The binder covers a mixed surface on the HTH-type transcriptional repressor DasR from Lactobacillus helveticus: a helix with an exposed leucine, the loop that follows it, and hydrophobic strands bordered by a polar turn. The binder, a 92-residue minibinder, meets this surface mainly with its second and third helices.

Target sequence: MEGEGKEISTKNISLKLCKPEKEIALQLNLTPNDQAYELIRLRLADGKPLVYNRTYLPEKIFSNLILEDLNQGTLYGILKKKYHQISVLAFEDVQAVNLTKEEANLLHVKENTASLKINRKAINDKNIPIEFTQALARGDKFVYRSKQYNE

Starting binder sequence: GNMTIEEIRAELEKVKAENEALAEEMAATEIKGEFTDEQEALLEKSIGFWIRGVRLYKELKKIPGAPPELKEEILANMEENQAVREAFYKKQ

In silico complex, binder last:
Amino acid sequence: MEGEGKEISTKNISLKLCKPEKEIALQLNLTPNDQAYELIRLRLADGKPLVYNRTYLPEKIFSNLILEDLNQGTLYGILKKKYHQISVLAFEDVQAVNLTKEEANLLHVKENTASLKINRKAINDKNIPIEFTQALARGDKFVYRSKQYNE
Amino acid sequence: GNMTIEEIRAELEKVKAENEALAEEMAATEIKGEFTDEQEALLEKSIGFWIRGVRLYKELKKIPGAPPELKEEILANMEENQAVREAFYKKQ
């Protein structure tokens, strides 16, 4: 148990170094010669898939990232503790989608299940993108929650 | 430290003008294979303008009641800047 009354967990499925697609490189302000870690994670509620996350992290910022570190703490905890990177701003897009067969298999739901596609770009205190995540969240179980403050 | 609305507008106009000049230069650039050092420098300059946009966005958020159209102008400039880099990558 994760120390809470709720059984929320994260499964780190894979971590690999790659040359990301140009769209991803663009989001992270990388050049085509730069590499990124691709981190696949599954967020579970009571052991059932809730959110599938594909996360990209620039290698030039996060050199020597290993899966073992991520199994010992939260992603942002490791980014802060090992790499001194703190997210202070994020840009986020949320779209309603019908899942393709492949996407539905990732979440153990039927094809065309209503879902949320969430793209999130995290920015550090030097205004540099440090993390870009493409998430698919079950629309029948996941609640997207946002707080907005008047400034 | 903190910027005024007038300072944010002035800096935004500078960044917009610089983005436009760079966009013309990048559009005229011929790409063959891997980027040369000069082409990498164009990308780094473009990225720097995007970073200046983030700074303006953050400064604007510190100001209660700031004009919503100014926020949209900053974000639109950042989107245009990114689109120029996207087109540049596609030349490769």

At the start, binder helix 2 runs from the target loop around N29 to the target's strand residues L89 and F91 and its turn at N127. Helix 3 lies over target L26. Below, target residues are always marked as such, and all others belong to the binder.

Each trial mutates the baseline, the best design so far, and is compared with it. All structures and outcomes come from computation, and none has been measured in the laboratory.

## Trial 1

I51P, L60A, K61R and K71R together are predicted to stabilize the complex. In helix 2, I51 only skims the target's turn, whereas proline sits against target N127. Proline usually strains a helix, but here it may adjust the fit: W50 gains contact with target N29 and F91, and L75 with target F91, although K58 leaves target L89. The other mutated positions make little or no contact. No mutation is tested alone, and all four enter the baseline.

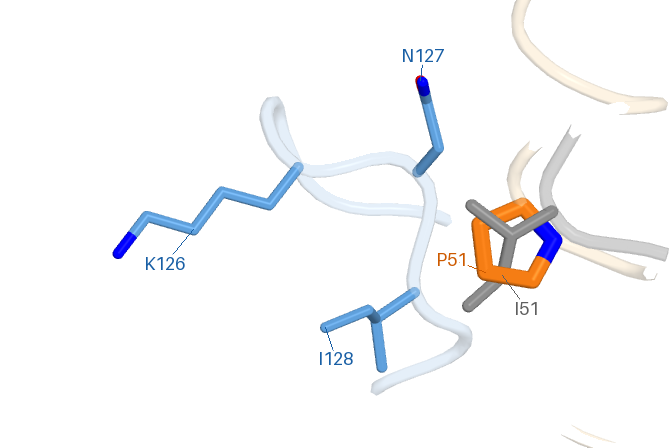
I51P beside target K126, N127 and I128, with the old side chain in gray, the new one in orange and target residues in blue. Here and below, any dashes link polar atoms that lie close in one sampled model; the discussion ignores those that don't recur across predictions.

## Trial 2

With E40D and V54A, the design is predicted to bind worse. Both shorten side chains in helix 2. Aspartate loses the hydrogen bond that E40 makes to target N33. Alanine still meets target N127 but may fill the space there less well. Neither mutation is kept.

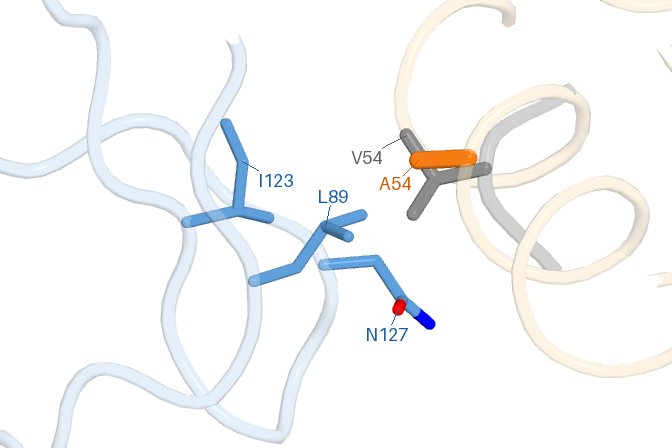
V54A with target L89, I123 and N127.

## Trial 3

The combination of E40W, W50R, P64G and R85A is predicted to be severely damaging. The variant cannot be placed reliably on the target, so its contacts are unknown. In the baseline, W50 spans target N29, F91, K121, I123 and P129, while R85 hydrogen-bonds to target N29. Replacing a broad ring with a charge on this largely hydrophobic patch is one plausible cause.

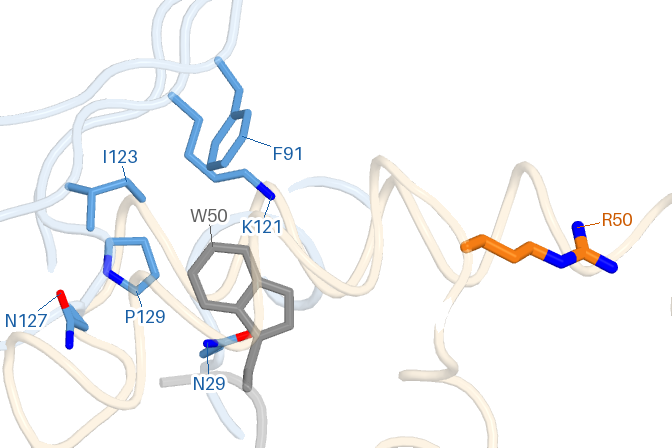
W50R, laid onto the baseline pose, among target N29, F91, K121, I123 and P129.

## Trial 4

E40L, E44F, K58R and Q82R are predicted to be tolerated, with no clear gain. F44 rests against target T31, and R58 adds contact with target L89 while keeping the hydrogen bond to target N127. However, L40 cannot bond to target N33, R82 only grazes target L26, and M78 leaves target F91. Gains and losses may cancel, and the baseline stands.

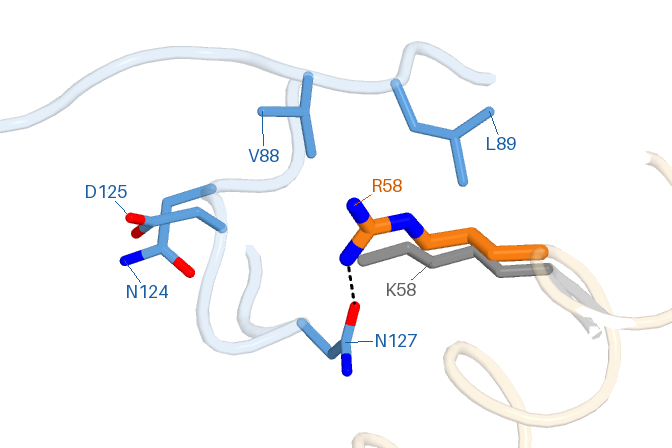
K58R with target V88, L89, N124, D125 and N127.

## Trial 5

Introducing F35Y and E40Q is predicted to leave binding about the same. Either aromatic ring at loop position 35 lies against target P32. Glutamine gives up the hydrogen bond to target N33 and only brushes target T31, which suggests that this bond contributes little. The pair is not adopted.

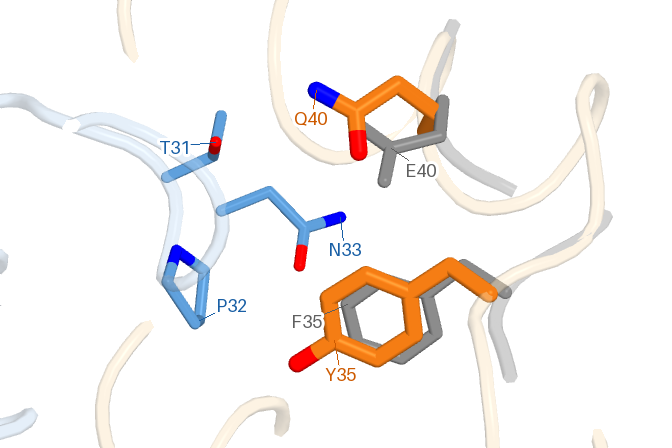
E40Q and F35Y near target T31, P32 and N33.

## Trial 6

V54Y with Y89G is predicted to destabilize the complex greatly. No dependable bound arrangement emerges. Glycine removes the helix 3 side chain that covers target K22, L26 and P32 and hydrogen-bonds to the backbone of target L30, and it also tends to loosen helices. A tyrosine at position 54 may meanwhile crowd target N127.

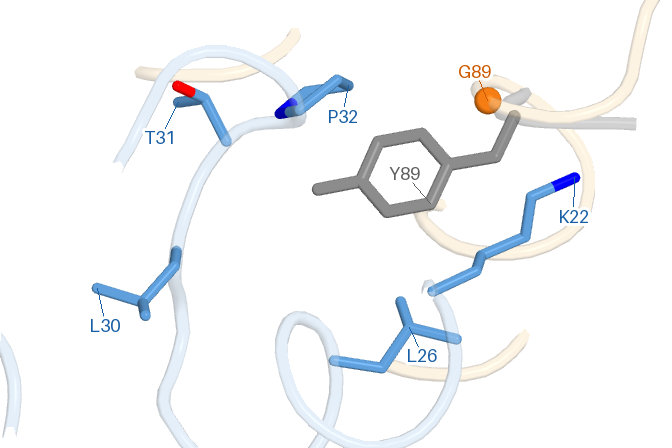
Y89G, superimposed on the baseline pose, with target K22, L26, L30, T31 and P32.

## Trial 7

A variant carrying E40Q, I47L, K58L and R85L is predicted to bind much worse. L47 stays against target N29 and adds a backbone hydrogen bond to it. L58 and L85 find hydrophobic partners in target L89 and L26, but the bonds from these positions to target N127 and N29 disappear. W50 also loses target N29, and Y57 and M78 lose target F91. Nonpolar contact seems a poor substitute for the lost bonds.

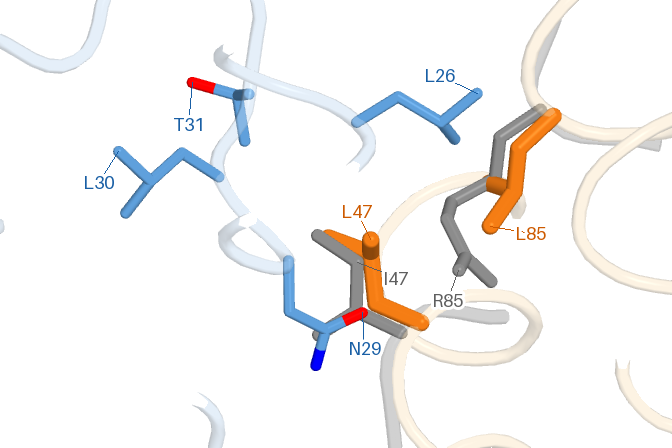
I47L and R85L alongside target L26, N29, L30 and T31.

## Trial 8

M78L and Q82M, both in helix 3, are predicted to be helpful. Leucine preserves the contact with target F91, while M82 extends from target L26 to target Q27. A flexible, nonpolar methionine plausibly suits this face of the target helix better than glutamine does, although the two effects are not separated. Both mutations join the baseline.

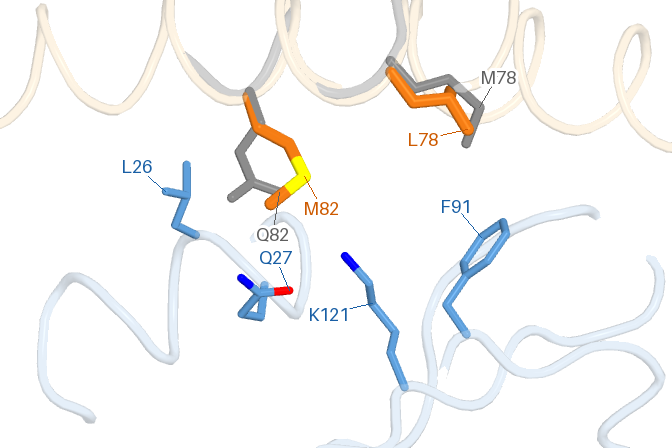
Q82M and M78L with target L26, Q27, F91 and K121.

## Trial 9

Pairing L75E with R85A is predicted to be very harmful. The charged glutamate abandons the hydrophobic contact of L75 with target F91, and alanine cannot supply the hydrogen bond to target N29. W50 loses target N29 too. Y89 gains target A25 and T31 but loses its bond to the backbone of target L30, suggesting that helix 3 sits differently.

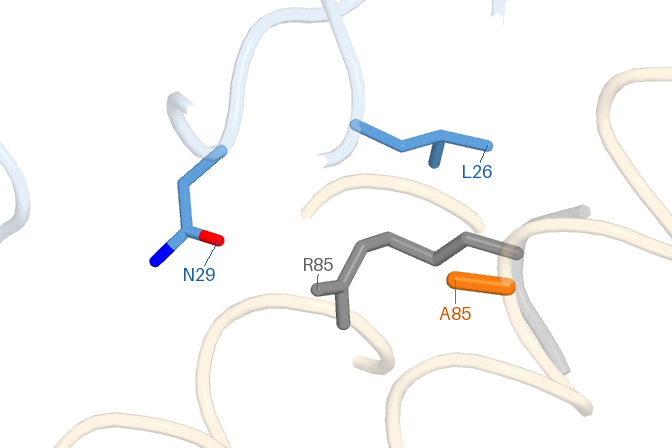
R85A next to target L26 and N29.

## Trial 10

E44D and R85K are predicted to destabilize the complex strongly. The contacts explain little of so large an effect: position 44 remains marginal, and lysine still hydrogen-bonds to target N29 while adding contact with target L26. W50 does lose target N29, so arginine's broad, flat end group may hold that asparagine in a way that lysine cannot.

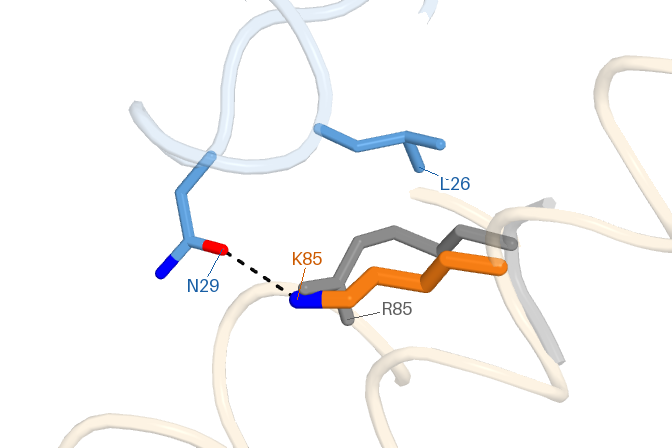
R85K next to target L26 and N29.

## Trial 11

Much worse binding is predicted for I47Y, V54K, Y57I and E86W. The variant has no reliable placement, leaving only the old contacts as a guide. Large rings replace I47 at target N29 and E86 at target L26, a long charged chain replaces V54 at target N127, and the ring lying over target L89 and F91 is removed. Crowding and lost coverage could both contribute.

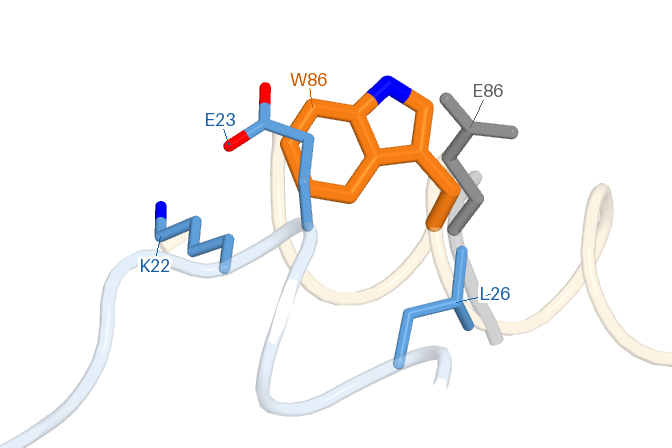
E86W, laid onto the baseline pose, near target K22, E23 and L26.

## Trial 12

W50H, R61F, M82Y and Q92F are predicted to be damaging. Histidine hydrogen-bonds to target N29 but lacks the tryptophan's contacts with target F91, K121, I123 and P129, and L75 also leaves target F91. Y82 retains target L26 and Q27, F92 meets target P32, and F61 stays peripheral. Extra contact along the target's loop apparently fails to compensate for uncovering its strands.

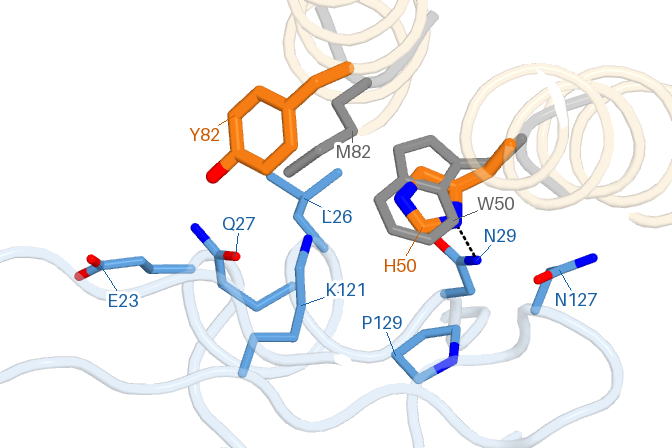
W50H and M82Y with target L26, Q27, N29, K121 and P129.

## Trial 13

Together, E40I and K58R are predicted to be advantageous. Isoleucine trades the hydrogen bond to target N33 for nonpolar contact with target T31 and P32, while L43 leaves target T31. Arginine keeps the bond to target N127, shifts from target L89 to V88, and adds a bond to the backbone of target D125. K58R lacks that added bond in trial 4, so its value may depend on its surroundings. Both mutations pass into the baseline.

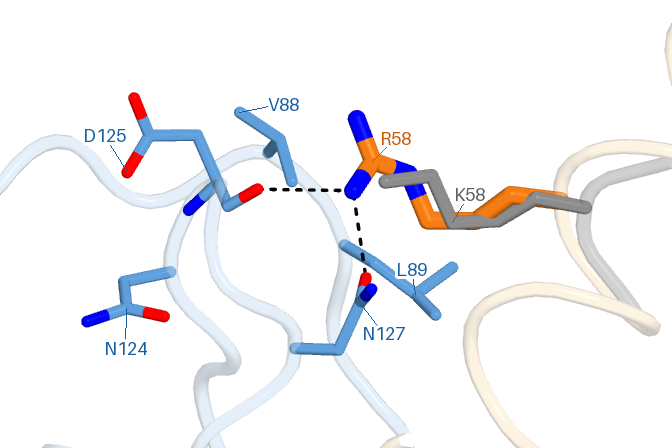
K58R among target V88, L89, N124, D125 and N127.

## Trial 14

R55L and E86R are predicted to be harmless but no improvement. Position 55 hardly reaches target N127 with either side chain. R86 keeps the contact with target L26 and forms a salt bridge with target E23, perhaps worth little because water competes for surface charges. The baseline is unchanged.

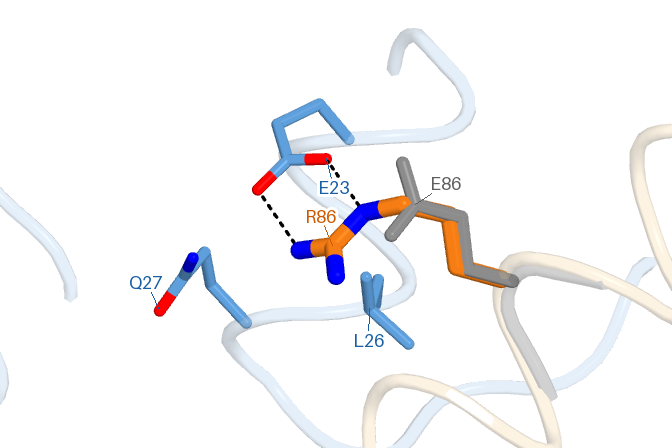
E86R beside target E23, L26 and Q27.

## Trial 15

With P51T and R85A, the complex is predicted to be less stable. Threonine maintains the contact with target N127, but alanine again removes the hydrogen bond to target N29. W50 loses target N29 and M82 loses target Q27, while L43 and Y89 pick up target T31. The earlier trials make R85A the likelier cause, though it is not isolated.

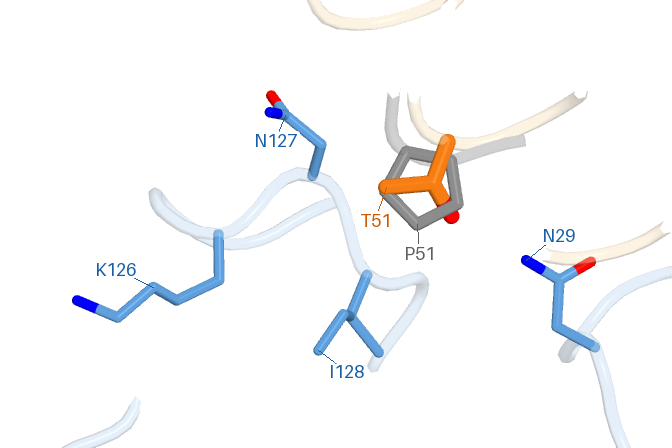
P51T with target N29, K126, N127 and I128.

## Trial 16

W50M, P51L, R58D and E86S are predicted to be highly damaging. No trustworthy model of the complex results. The mutations remove the ring over the target's strands, replace the proline at target N127 and shorten the side chain at target L26. Aspartate also cannot donate the hydrogen bonds that R58 makes to target D125 and N127. Any of these could matter.

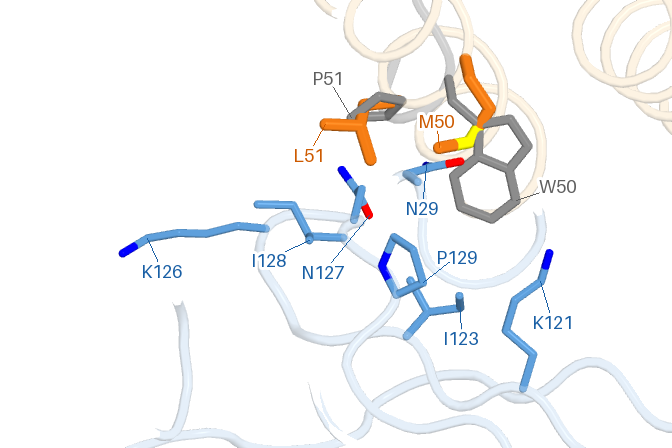
W50M and P51L, superimposed on the baseline pose, with target N29, K121, I123, N127 and P129.

## Trial 17

The design with F35M, L43Y, Y57M and R58S is predicted to bind worse. M35 keeps target P32, and Y43 bonds to the backbone of target L30, but Y89 loses its own bond there and its contact with target L26. Farther along helix 2, M57 leaves target L89, and serine appears too short to bond to target D125 or N127. These losses seem to outweigh the gains at the loop.

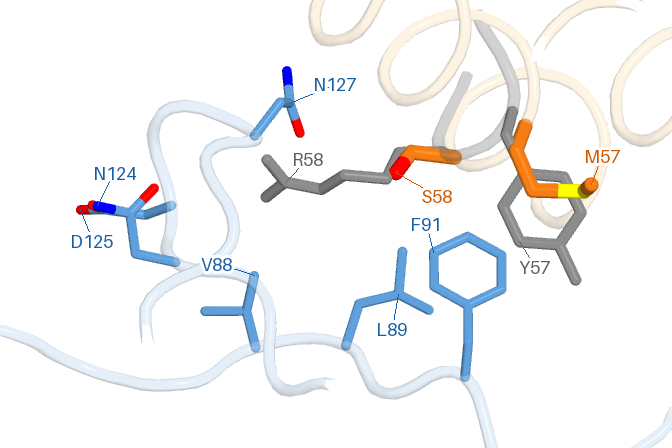
R58S and Y57M with target V88, L89, F91, D125 and N127.

## Trial 18

E44Q, P51Y, R61H and Q92L are predicted to be harmful. Y51 reaches target I128 as well as N127, and L92 meets target K22, while positions 44 and 61 make little or no contact. W50, however, loses target N29 and K121. The bulky tyrosine may gain its contact at the expense of the neighbouring tryptophan.

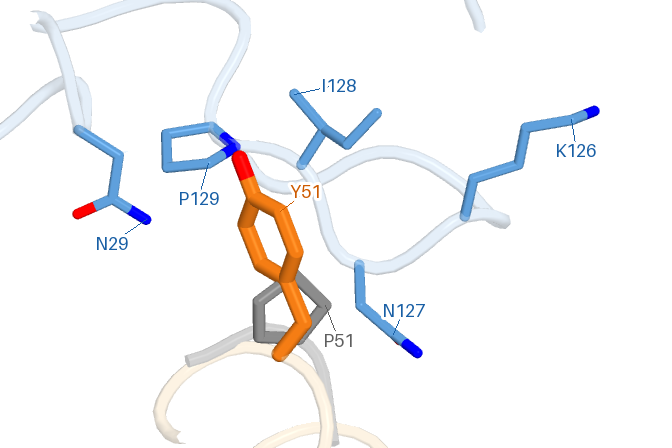
P51Y near target N29, K126, N127, I128 and P129.

## Final design

The best design overall is the baseline from trial 13, carrying E40I, I51P, K58R, L60A, K61R, K71R, M78L and Q82M. It is predicted to bind far better than the starting design. Its interface is modelled with confidence and includes a salt bridge from R71 to target E151.

Final binder sequence: GNMTIEEIRAELEKVKAENEALAEEMAATEIKGEFTDEQIALLEKSIGFWPRGVRLYREARKIPGAPPELREEILANLEENMAVREAFYKKQ

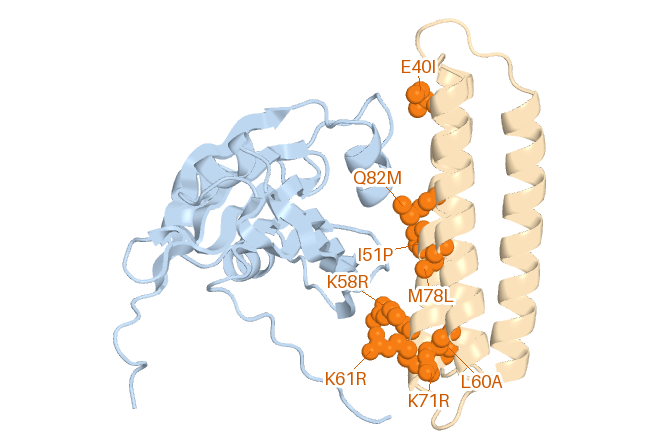
The whole final complex, with the target in pale blue, the binder in pale orange and the side chains that differ from the start as orange spheres.

## What the predictions favor

Because mutations come in groups, preferences at single positions are inferences. The predictions favor a broad aromatic side chain, W50, over target F91, K121, I123 and P129, supported by Y57 on target L89 and a nonpolar L75 on target F91. They favor arginines as hydrogen-bond donors on either side: R85 to target N29, and R58 to target N127 and the backbone of target D125. Compact P51 and V54 suit the target's turn, while Y89 links its helix and loop. Nonpolar I40 and M82 fit against target T31 and P32 and target Q27, respectively.

Positions 35, 40, 55 and 86 accept some variation. The predictions argue against smaller or charged residues at 50, bulk at 51 or 54, a negative charge at 75, loss of the hydrogen-bond donor at 58, removal of the tyrosines at 57 and 89, and replacement of R85, even by lysine.